# Mutations in a minibinder designed against response regulator PleD

The target was the bacterial response regulator PleD.

Target sequence: MISPTDILHGKVLIVDDLEANTLLLERMLRGAGYVAITSTMNPGEVCALHLKNHYDLILLDLQMPGMDGFHVMEELRTIEPNGYLPVLVITAQPDHKLRALKAGAKDFISKPFDLADVLARVNNMLEVRLLHMEAKNYSKTLEQKIQEVEASRALIVRGN

Starting minibinder sequence: MTEREKELLNAFAGLIAMAGLDYAQKELGTDIVEKLIKEDFDTENFNEMYQEVYKEIGGKSTEEERKEYAKKLKKILKEEE

Here is the predicted structure of the unmutated complex.
Amino acid sequence: MISPTDILHGKVLIVDDLEANTLLLERMLRGAGYVAITSTMNPGEVCALHLKNHYDLILLDLQMPGMDGFHVMEELRTIEPNGYLPVLVITAQPDHKLRALKAGAKDFISKPFDLADVLARVNNMLEVRLLHMEAKNYSKTLEQKIQEVEASRALIVRGN
Amino acid sequence: MTEREKELLNAFAGLIAMAGLDYAQKELGTDIVEKLIKEDFDTENFNEMYQEVYKEIGGKSTEEERKEYAKKLKKILKEEE
């Protein structure tokens, strides 16, 4: 079961090449009670940061010269192949909505945005991500218990 | 936070809701916007004002509306000086 407190501690990465944009989103999220927020202005380091820090949600702006957000999403799919790492695209470029969703974005929001809408989507995406991680951990726990039971059964058979 | 500081941050949140951060940088200058963004302001109050303005304009604004709001913010900034 995922509590509201668990959701507020979800790890969020904000990706935008302009520092003011990352600071704005960070302060808006902190004002809503989210406490685990990191940002980067370098889209090239997103995958390395994720492998190190294990984020639960990526907020991504497509307006990044040099390296576009579609490349970031493709790389993220390579390291999270099951697609359970949500990416929320927030951008001033509304014409790219269908392309972003086809590239694997969970949702797409145009700037300027309805903050209540953004916060609701962040909450829901974090809840789904955390439920997935809980189910994954439970499955690993069950596999370990099955192996322990199988090992114990083999030992009893030999001890006959 | 003073009433003047609260008024300034609320006007800034309103401008962002109406016109976006890029517009604010163009009208006020990047240095002023960075200073306002980096201030340790009341983030709950910022969010409330942002939403109030966003709801009022329905997510769209005209150039005339944006300029009037920016003019309001510039007046507040002059009084802070």

All structures and changes in binding described here were computed, not measured.

## 1. M18D+I37K+F46E

In the binder's first helix, Met18 grazed target Pro112. Ile37, in helix 3, lay against target Leu23 and made a backbone hydrogen bond to Arg27, while Phe46, in helix 4, rested on target Leu24 and Met28. Following M18D+I37K+F46E, the predicted complex was far less stable.

The design could not be placed reliably on the target. Charges probably suited this hydrophobic surface poorly, although no single mutation could be blamed.

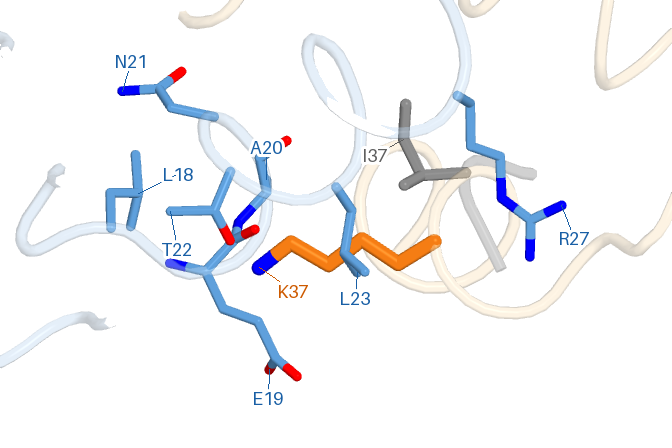
I37K near target Glu19, Leu23 and Arg27, overlaid on the earlier pose, with the old side chain gray, the new one orange and target residues blue. Throughout, dashed lines are the polar contacts of just the one model drawn; a bond that most other predictions lack is treated as absent in the text.

## 2. K38A+Q51H+Y54L

Binder Lys38, in helix 3, formed a salt bridge with target Glu19 and contacted Leu23 and Arg27. In helix 4, Gln51 hydrogen-bonded to target Asp114 and the Leu115 backbone, and Tyr54 covered target Phe113 and Asp114, bonding to the latter's backbone. For K38A+Q51H+Y54L, predicted binding was far lower.

No dependable binding mode emerged. Disturbing both the helix 3 and helix 4 contacts may have left too little to orient the binder.

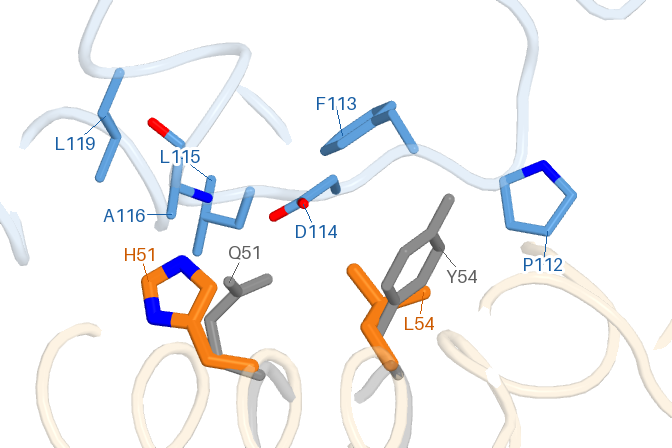
Q51H and Y54L overlaid on the earlier pose, beside target Phe113, Asp114 and Leu115.

## 3. E34N

Binder Glu34, in helix 3, sat near the similarly charged target Glu19. For E34N, the computed verdict on binding was neutral.

Asn34 removed the charge pairing but only brushed target Ala20, suggesting that relieving the repulsion was worth little by itself. The starting sequence remained the working design.

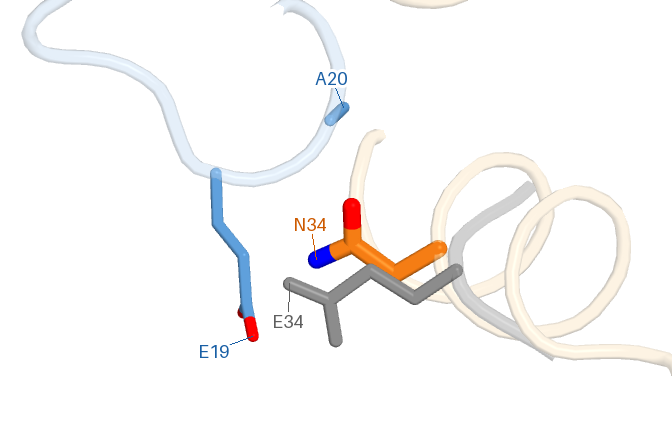
E34N beside target Glu19 and Ala20.

## 4. T43V+N47W

In binder helix 4, Thr43 leaned on target Arg27, while Asn47 lay against target Met28 and Leu115 and hydrogen-bonded to the Met28 backbone. Under T43V+N47W, the modelled interaction was strongly disfavored.

Val43 still met Arg27, and Trp47 spread over target Leu24, Met28, Phe113 and Leu115 without the hydrogen bond. Binder Ile16 lost Leu24, however, and Phe46 and Tyr50 lost Met28. The bulky indole seemed to displace existing packing.

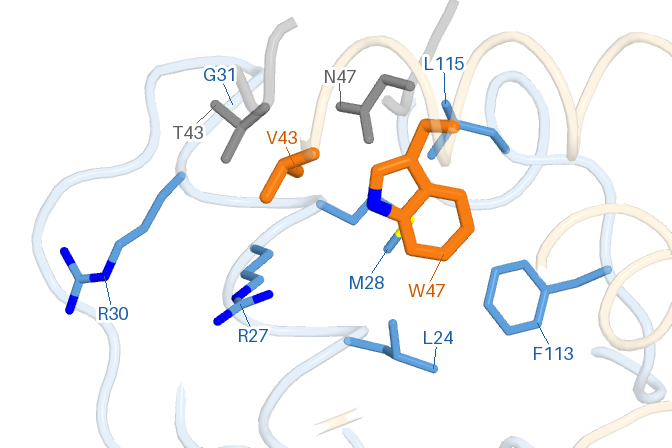
N47W and T43V among target Leu24, Arg27, Met28, Phe113 and Leu115.

## 5. Q51W

Binder Gln51 lay against target Leu115 and hydrogen-bonded to its backbone and to Asp114. The Q51W form was predicted to perform far worse than the working design.

Its position on the target was unresolved. This lone mutation showed that the site was sensitive, probably because a large, rigid ring could neither fit there nor reproduce the hydrogen bonds of the glutamine amide.

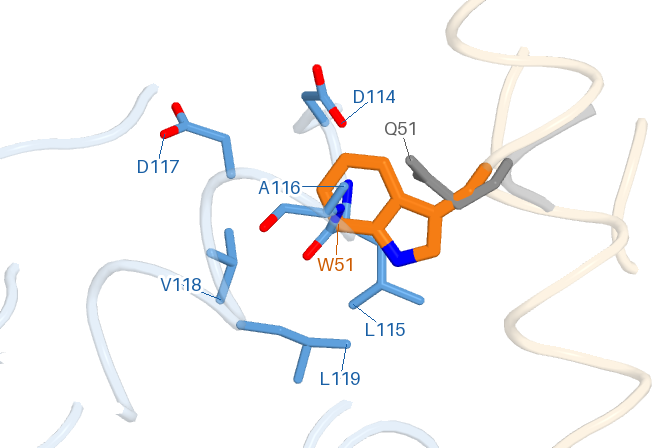
Q51W overlaid on the earlier pose, near target Asp114, Leu115 and Ala116.

## 6. L21V+D22E+I37L

In binder helix 2, Leu21 contacted target Ala20 and Asn21, and Asp22 grazed target Leu18. Ile37 lay on target Leu23, with a backbone hydrogen bond to Arg27. The L21V+D22E+I37L change seemed to help predicted binding, and it became the working design.

Leu37 kept those contacts and extended to target Ala20 and Leu24. Val21 exchanged Asn21 for Leu24, Glu22 stayed marginal, and binder Tyr54 gained target Pro112. Fuller coverage of the hydrophobic patch around Leu24 was a plausible cause, but the contributions were not separated.

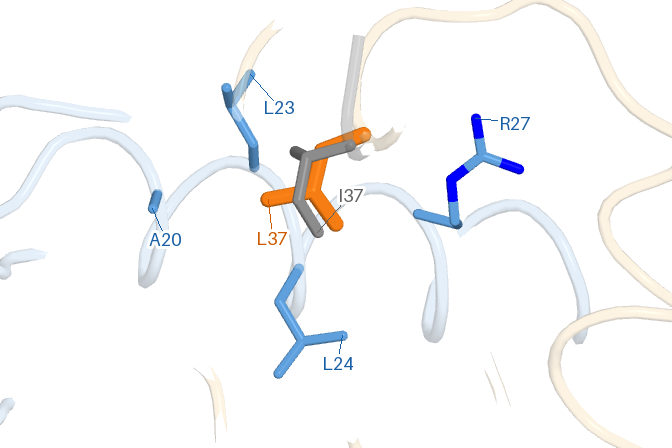
I37L against target Ala20, Leu23, Leu24 and Arg27.

## 7. L36N+E44Q

Binder Leu36, in helix 3, made only glancing contact with target Arg27, as did Glu44, in helix 4, with target Gly31. Following L36N+E44Q, the modelled complex was about equally stable.

Position 36 gained a backbone hydrogen bond to Arg27, while Gln44 remained marginal. Both side chains appeared peripheral, and neither mutation was kept.

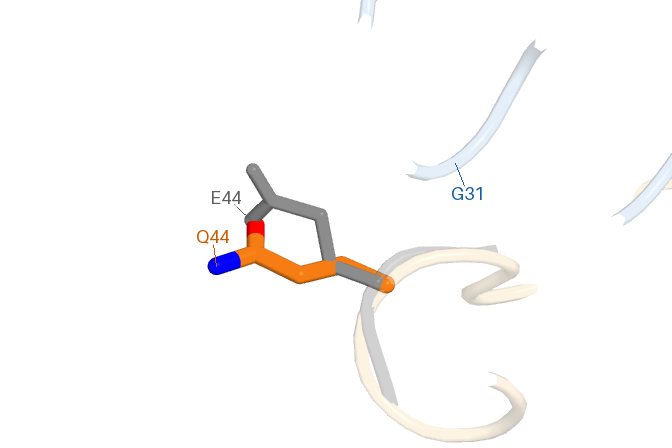
E44Q near target Gly31.

## 8. I16K+L37A+F41M

Binder Ile16, in helix 1, rested on target Leu24, and Leu37 spanned target Ala20, Leu23 and Leu24. Phe41, in the loop after helix 3, skimmed target Arg27. For I16K+L37A+F41M, computed binding was much lower.

No trustworthy complex was obtained. Lysine brought a charge toward Leu24 while alanine removed nonpolar bulk from the same patch, which together could explain the loss.

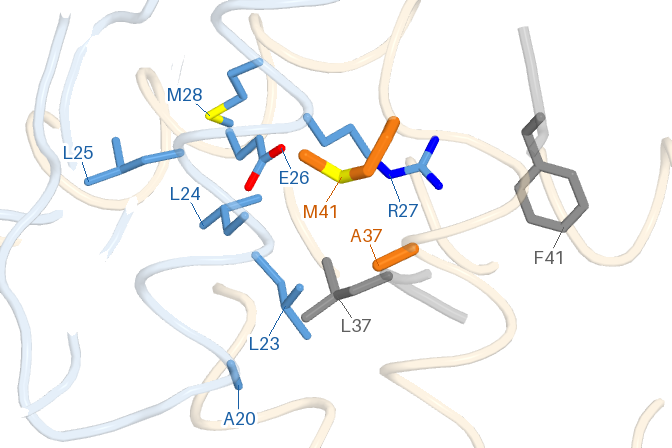
L37A and F41M overlaid on the earlier pose, near target Ala20, Leu23, Leu24 and Arg27.

## 9. N45T

Binder Asn45, in helix 4, had no persistent contact with the target. For N45T, the predicted verdict on binding was favorable, and the mutation joined the working design.

Thr45 also stayed off the target. Binder Phe41 gained a backbone hydrogen bond to target Arg27, while Tyr54 lost target Pro112. An indirect effect on the neighboring loop was possible, but the contacts did not clearly explain the gain.

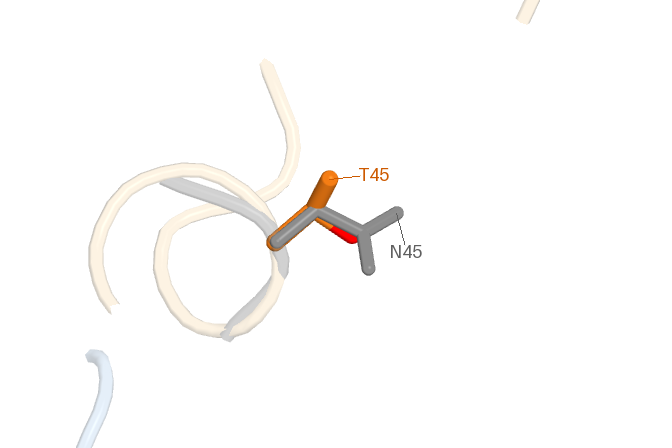
N45T, with no target residue near enough to be drawn.

## 10. E44Q

Binder Glu44 still only skirted target Gly31. Under E44Q alone, the modelled interaction was essentially unaffected.

Gln44 made the same faint contact, so the charge here seemed unimportant. The working design retained Glu44.

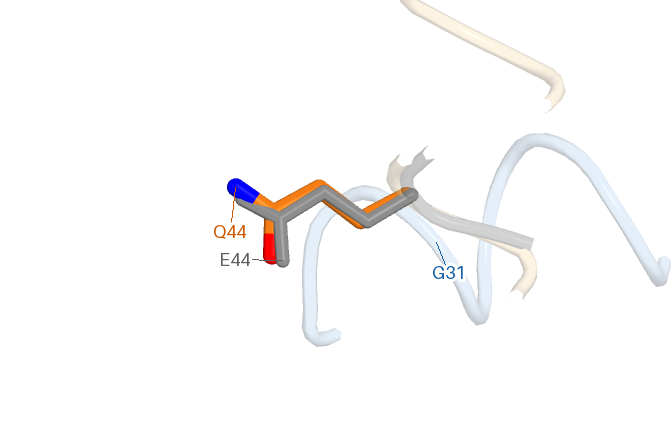
E44Q beside target Gly31.

## 11. V33T+K38E+Q51A

Binder Val33, in helix 3, brushed target Ala20. Lys38 paired with target Glu19 and lay along Leu23, and Gln51 bonded to target Asp114 and Leu115. The V33T+K38E+Q51A form was predicted to perform worse than the working design.

Thr33 and Ala51 made no lasting target contact, and Glu38 kept Leu23 but set a negative charge beside Glu19. Binder helix 2 gained contacts with target Leu18, Ala20 and Asn21, yet Val21 lost Leu24 and Phe41 lost its bond to Arg27. Repulsion and the missing Gln51 hydrogen bonds were both plausible causes.

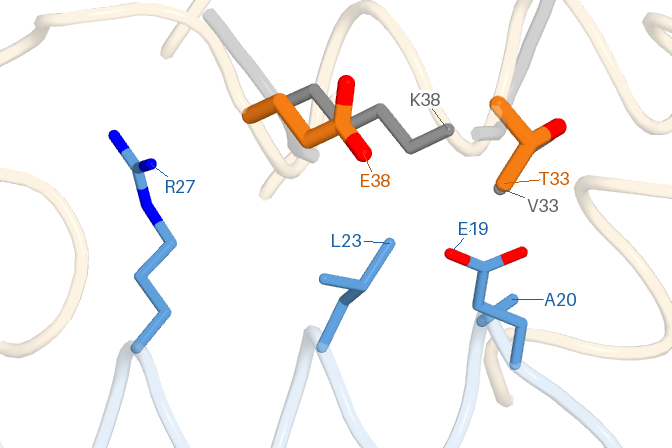
K38E and V33T near target Glu19, Ala20, Leu23 and Arg27.

## 12. D40E+E44P+N47I

Binder Asp40, in the loop, had no stable target contact, and Glu44 grazed target Gly31. Asn47 bridged target Met28 and Leu115, hydrogen-bonding to the Met28 backbone. The D40E+E44P+N47I change seemed to hurt predicted binding.

Glu40 and Pro44 stayed clear of the target, and Ile47 retained only Leu115. New contacts from binder Glu22 to target Leu18 and from Tyr54 to target Pro112 did not compensate. The lost hold on Met28 may have mattered, and proline may also have strained helix 4.

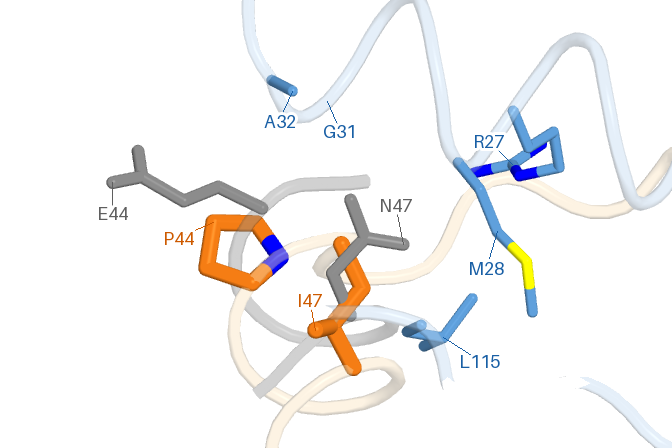
N47I and E44P near target Met28, Gly31 and Leu115.

## 13. E34N+T43N

Binder Glu34 still faced target Glu19, while Thr43 leaned on target Arg27 and now hydrogen-bonded to the Gly31 backbone. Following E34N+T43N, the computed complex was more stable, and both mutations entered the working design.

Asn34 hydrogen-bonded to Glu19. Asn43 gave up the Gly31 bond but bonded to Arg27 and lay against both Arg27 and target Arg30. Neutral amides, which can donate and accept hydrogen bonds, appeared to suit these charged partners. E34N had been neutral alone, which pointed toward T43N, but that was in an earlier background where Asn34 did not bond to Glu19.

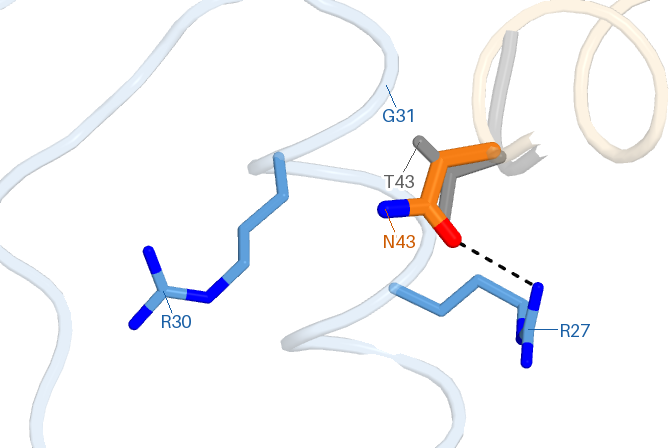
T43N beside target Arg27, Arg30 and Gly31.

## 14. L36I+L37F+N43I

Binder Leu36 skimmed target Arg27, Leu37 covered target Ala20, Leu23 and Leu24, and Asn43 engaged target Arg27 and Arg30. For L36I+L37F+N43I, predicted binding was lower.

Ile36 drew away from the target, and Phe37 reached no new partners despite its size. Ile43 touched Arg27 and target Gly31 but lost Arg30 and the hydrogen bond, while binder Val21 gained target Asn21. The missing polar contact or a poorer fit of the ring could have accounted for the decline.

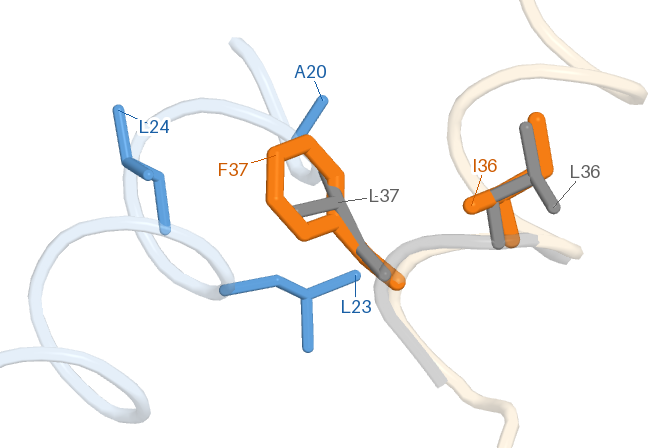
L37F and L36I near target Ala20, Leu23 and Leu24.

## 15. G20L+E39Y+N47W

In the binder's loops, Gly20 grazed target Pro112 and Glu39 made a backbone hydrogen bond to target Arg27. Asn47 held target Met28 and Leu115. For G20L+E39Y+N47W, the modelled verdict on binding was unfavorable.

Leu20 reached target Ala92 and Lys111, Tyr39 kept the backbone bond, and Trp47 again made broad contact without bonding to Met28. Despite small gains elsewhere, binder Val21 lost target Leu24, Phe41 lost its bond to Arg27, and Phe46 lost Met28. That last loss had also occurred in design 4, consistent with tryptophan crowding its neighbors.

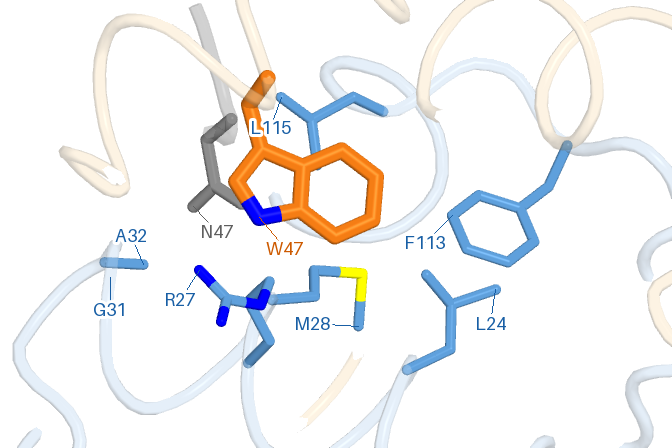
N47W among target Leu24, Arg27, Met28, Phe113 and Leu115.

## 16. L37Q+N43L

Binder Leu37 sat on target Ala20, Leu23 and Leu24, and Asn43 hydrogen-bonded to target Arg27 beside Arg30. Under L37Q+N43L, the predicted interaction was heavily disfavored.

No reliable placement was found. The pair put a polar amide on a hydrophobic patch and a hydrocarbon beside arginines, probably a mismatch at both sites.

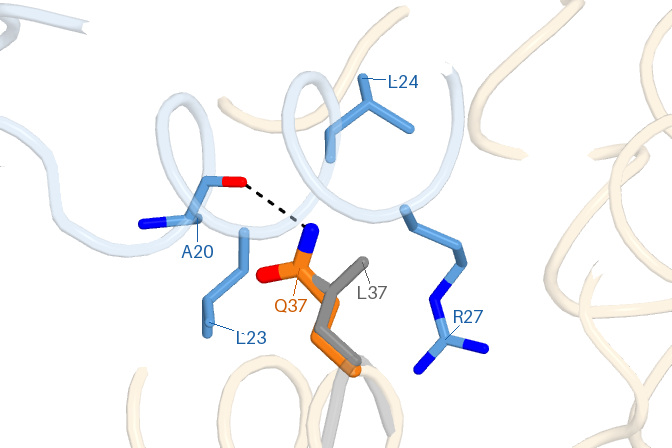
L37Q near target Ala20, Leu23, Leu24 and Arg27.

## 17. A17W+G20M

Binder Ala17, in helix 1, and Gly20, in the following loop, each made slight contact with target Pro112. The A17W+G20M form was predicted to perform far worse than the working design.

Trp17 settled on Pro112, Met20 reached target Ala92 and Lys111, and binder Val21 gained target Asn21. These added contacts did not explain the drop. Crowding, or the loss of glycine's flexibility in the turn, may have outweighed them.

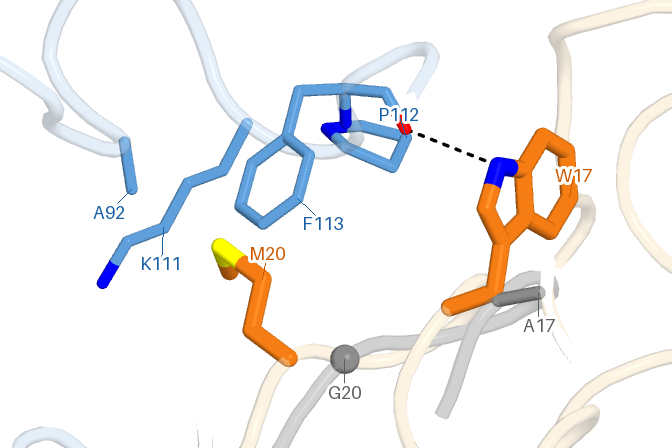
G20M and A17W near target Ala92, Lys111 and Pro112.

## 18. K38L

Binder Lys38 formed a salt bridge with target Glu19 and lay along target Leu23. The K38L change seemed to do little to predicted binding.

Leu38 lost the salt bridge but kept Leu23. The charge was apparently dispensable in this background, perhaps because binder Asn34 offered Glu19 another partner. The working design retained Lys38.

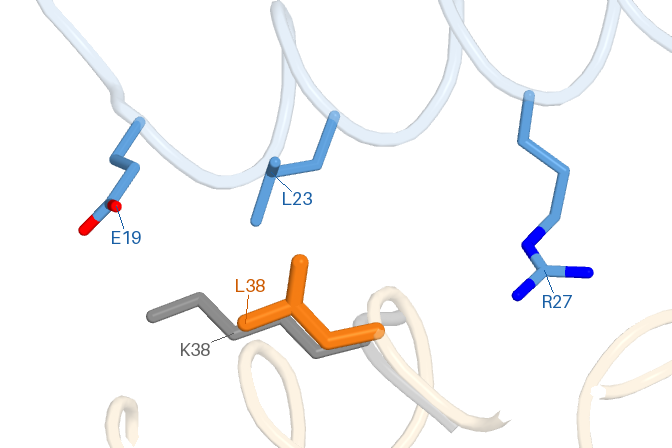
K38L beside target Glu19, Leu23 and Arg27.

## The best design

Design 13 was the best overall, carrying L21V+D22E+E34N+I37L+T43N+N45T. It was predicted to bind far better than the starting design, with a confidently modelled interface.

Final sequence: MTEREKELLNAFAGLIAMAGVEYAQKELGTDIVNKLLKEDFDNETFNEMYQEVYKEIGGKSTEEERKEYAKKLKKILKEEE

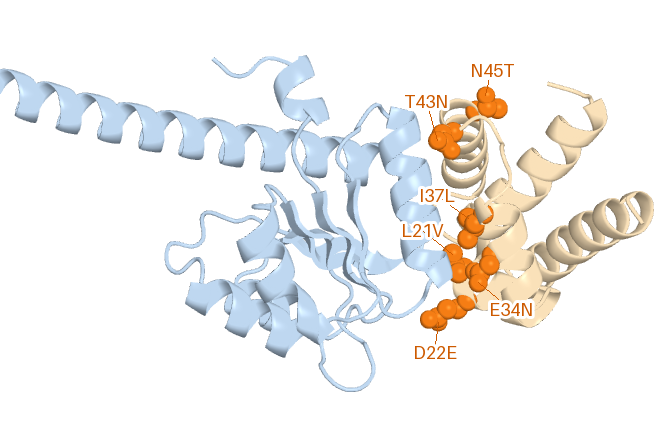
The final complex, with the target pale blue, the binder pale orange and side chains that differ from the start shown as orange spheres.

## What the predictions favored for PleD

The predictions favored nonpolar coverage of target Ala20, Leu23, Leu24 and Met28, supplied by binder Ile16, Val21, Leu37 and Phe46. A medium aliphatic side chain suited position 37. Designs with lysine, glutamine or alanine there fared far worse, and one with phenylalanine fared worse, although all carried other mutations.

Around that patch, the models favored hydrogen-bonding side chains: binder Asn34 toward target Glu19, and Asn43 toward target Arg27 and Arg30. Backbone bonds from binder positions 37, 39 and 41 also held Arg27. Position 38 accepted lysine or leucine against target Leu23, and Thr45 helped without a direct contact.

Along binder helix 4, the favored arrangement kept Asn47 bonded to the target Met28 backbone, Gln51 bonded to target Asp114 and Leu115, and Tyr50 and Tyr54 against target Phe113. The clearest substitution to avoid was tryptophan at position 51. Results from combined mutations also argued against charges on the hydrophobic patch, an acid at position 38, nonpolar replacements at 43 or 47, and added bulk at 17 and 20, where more contact did not bring better predicted binding.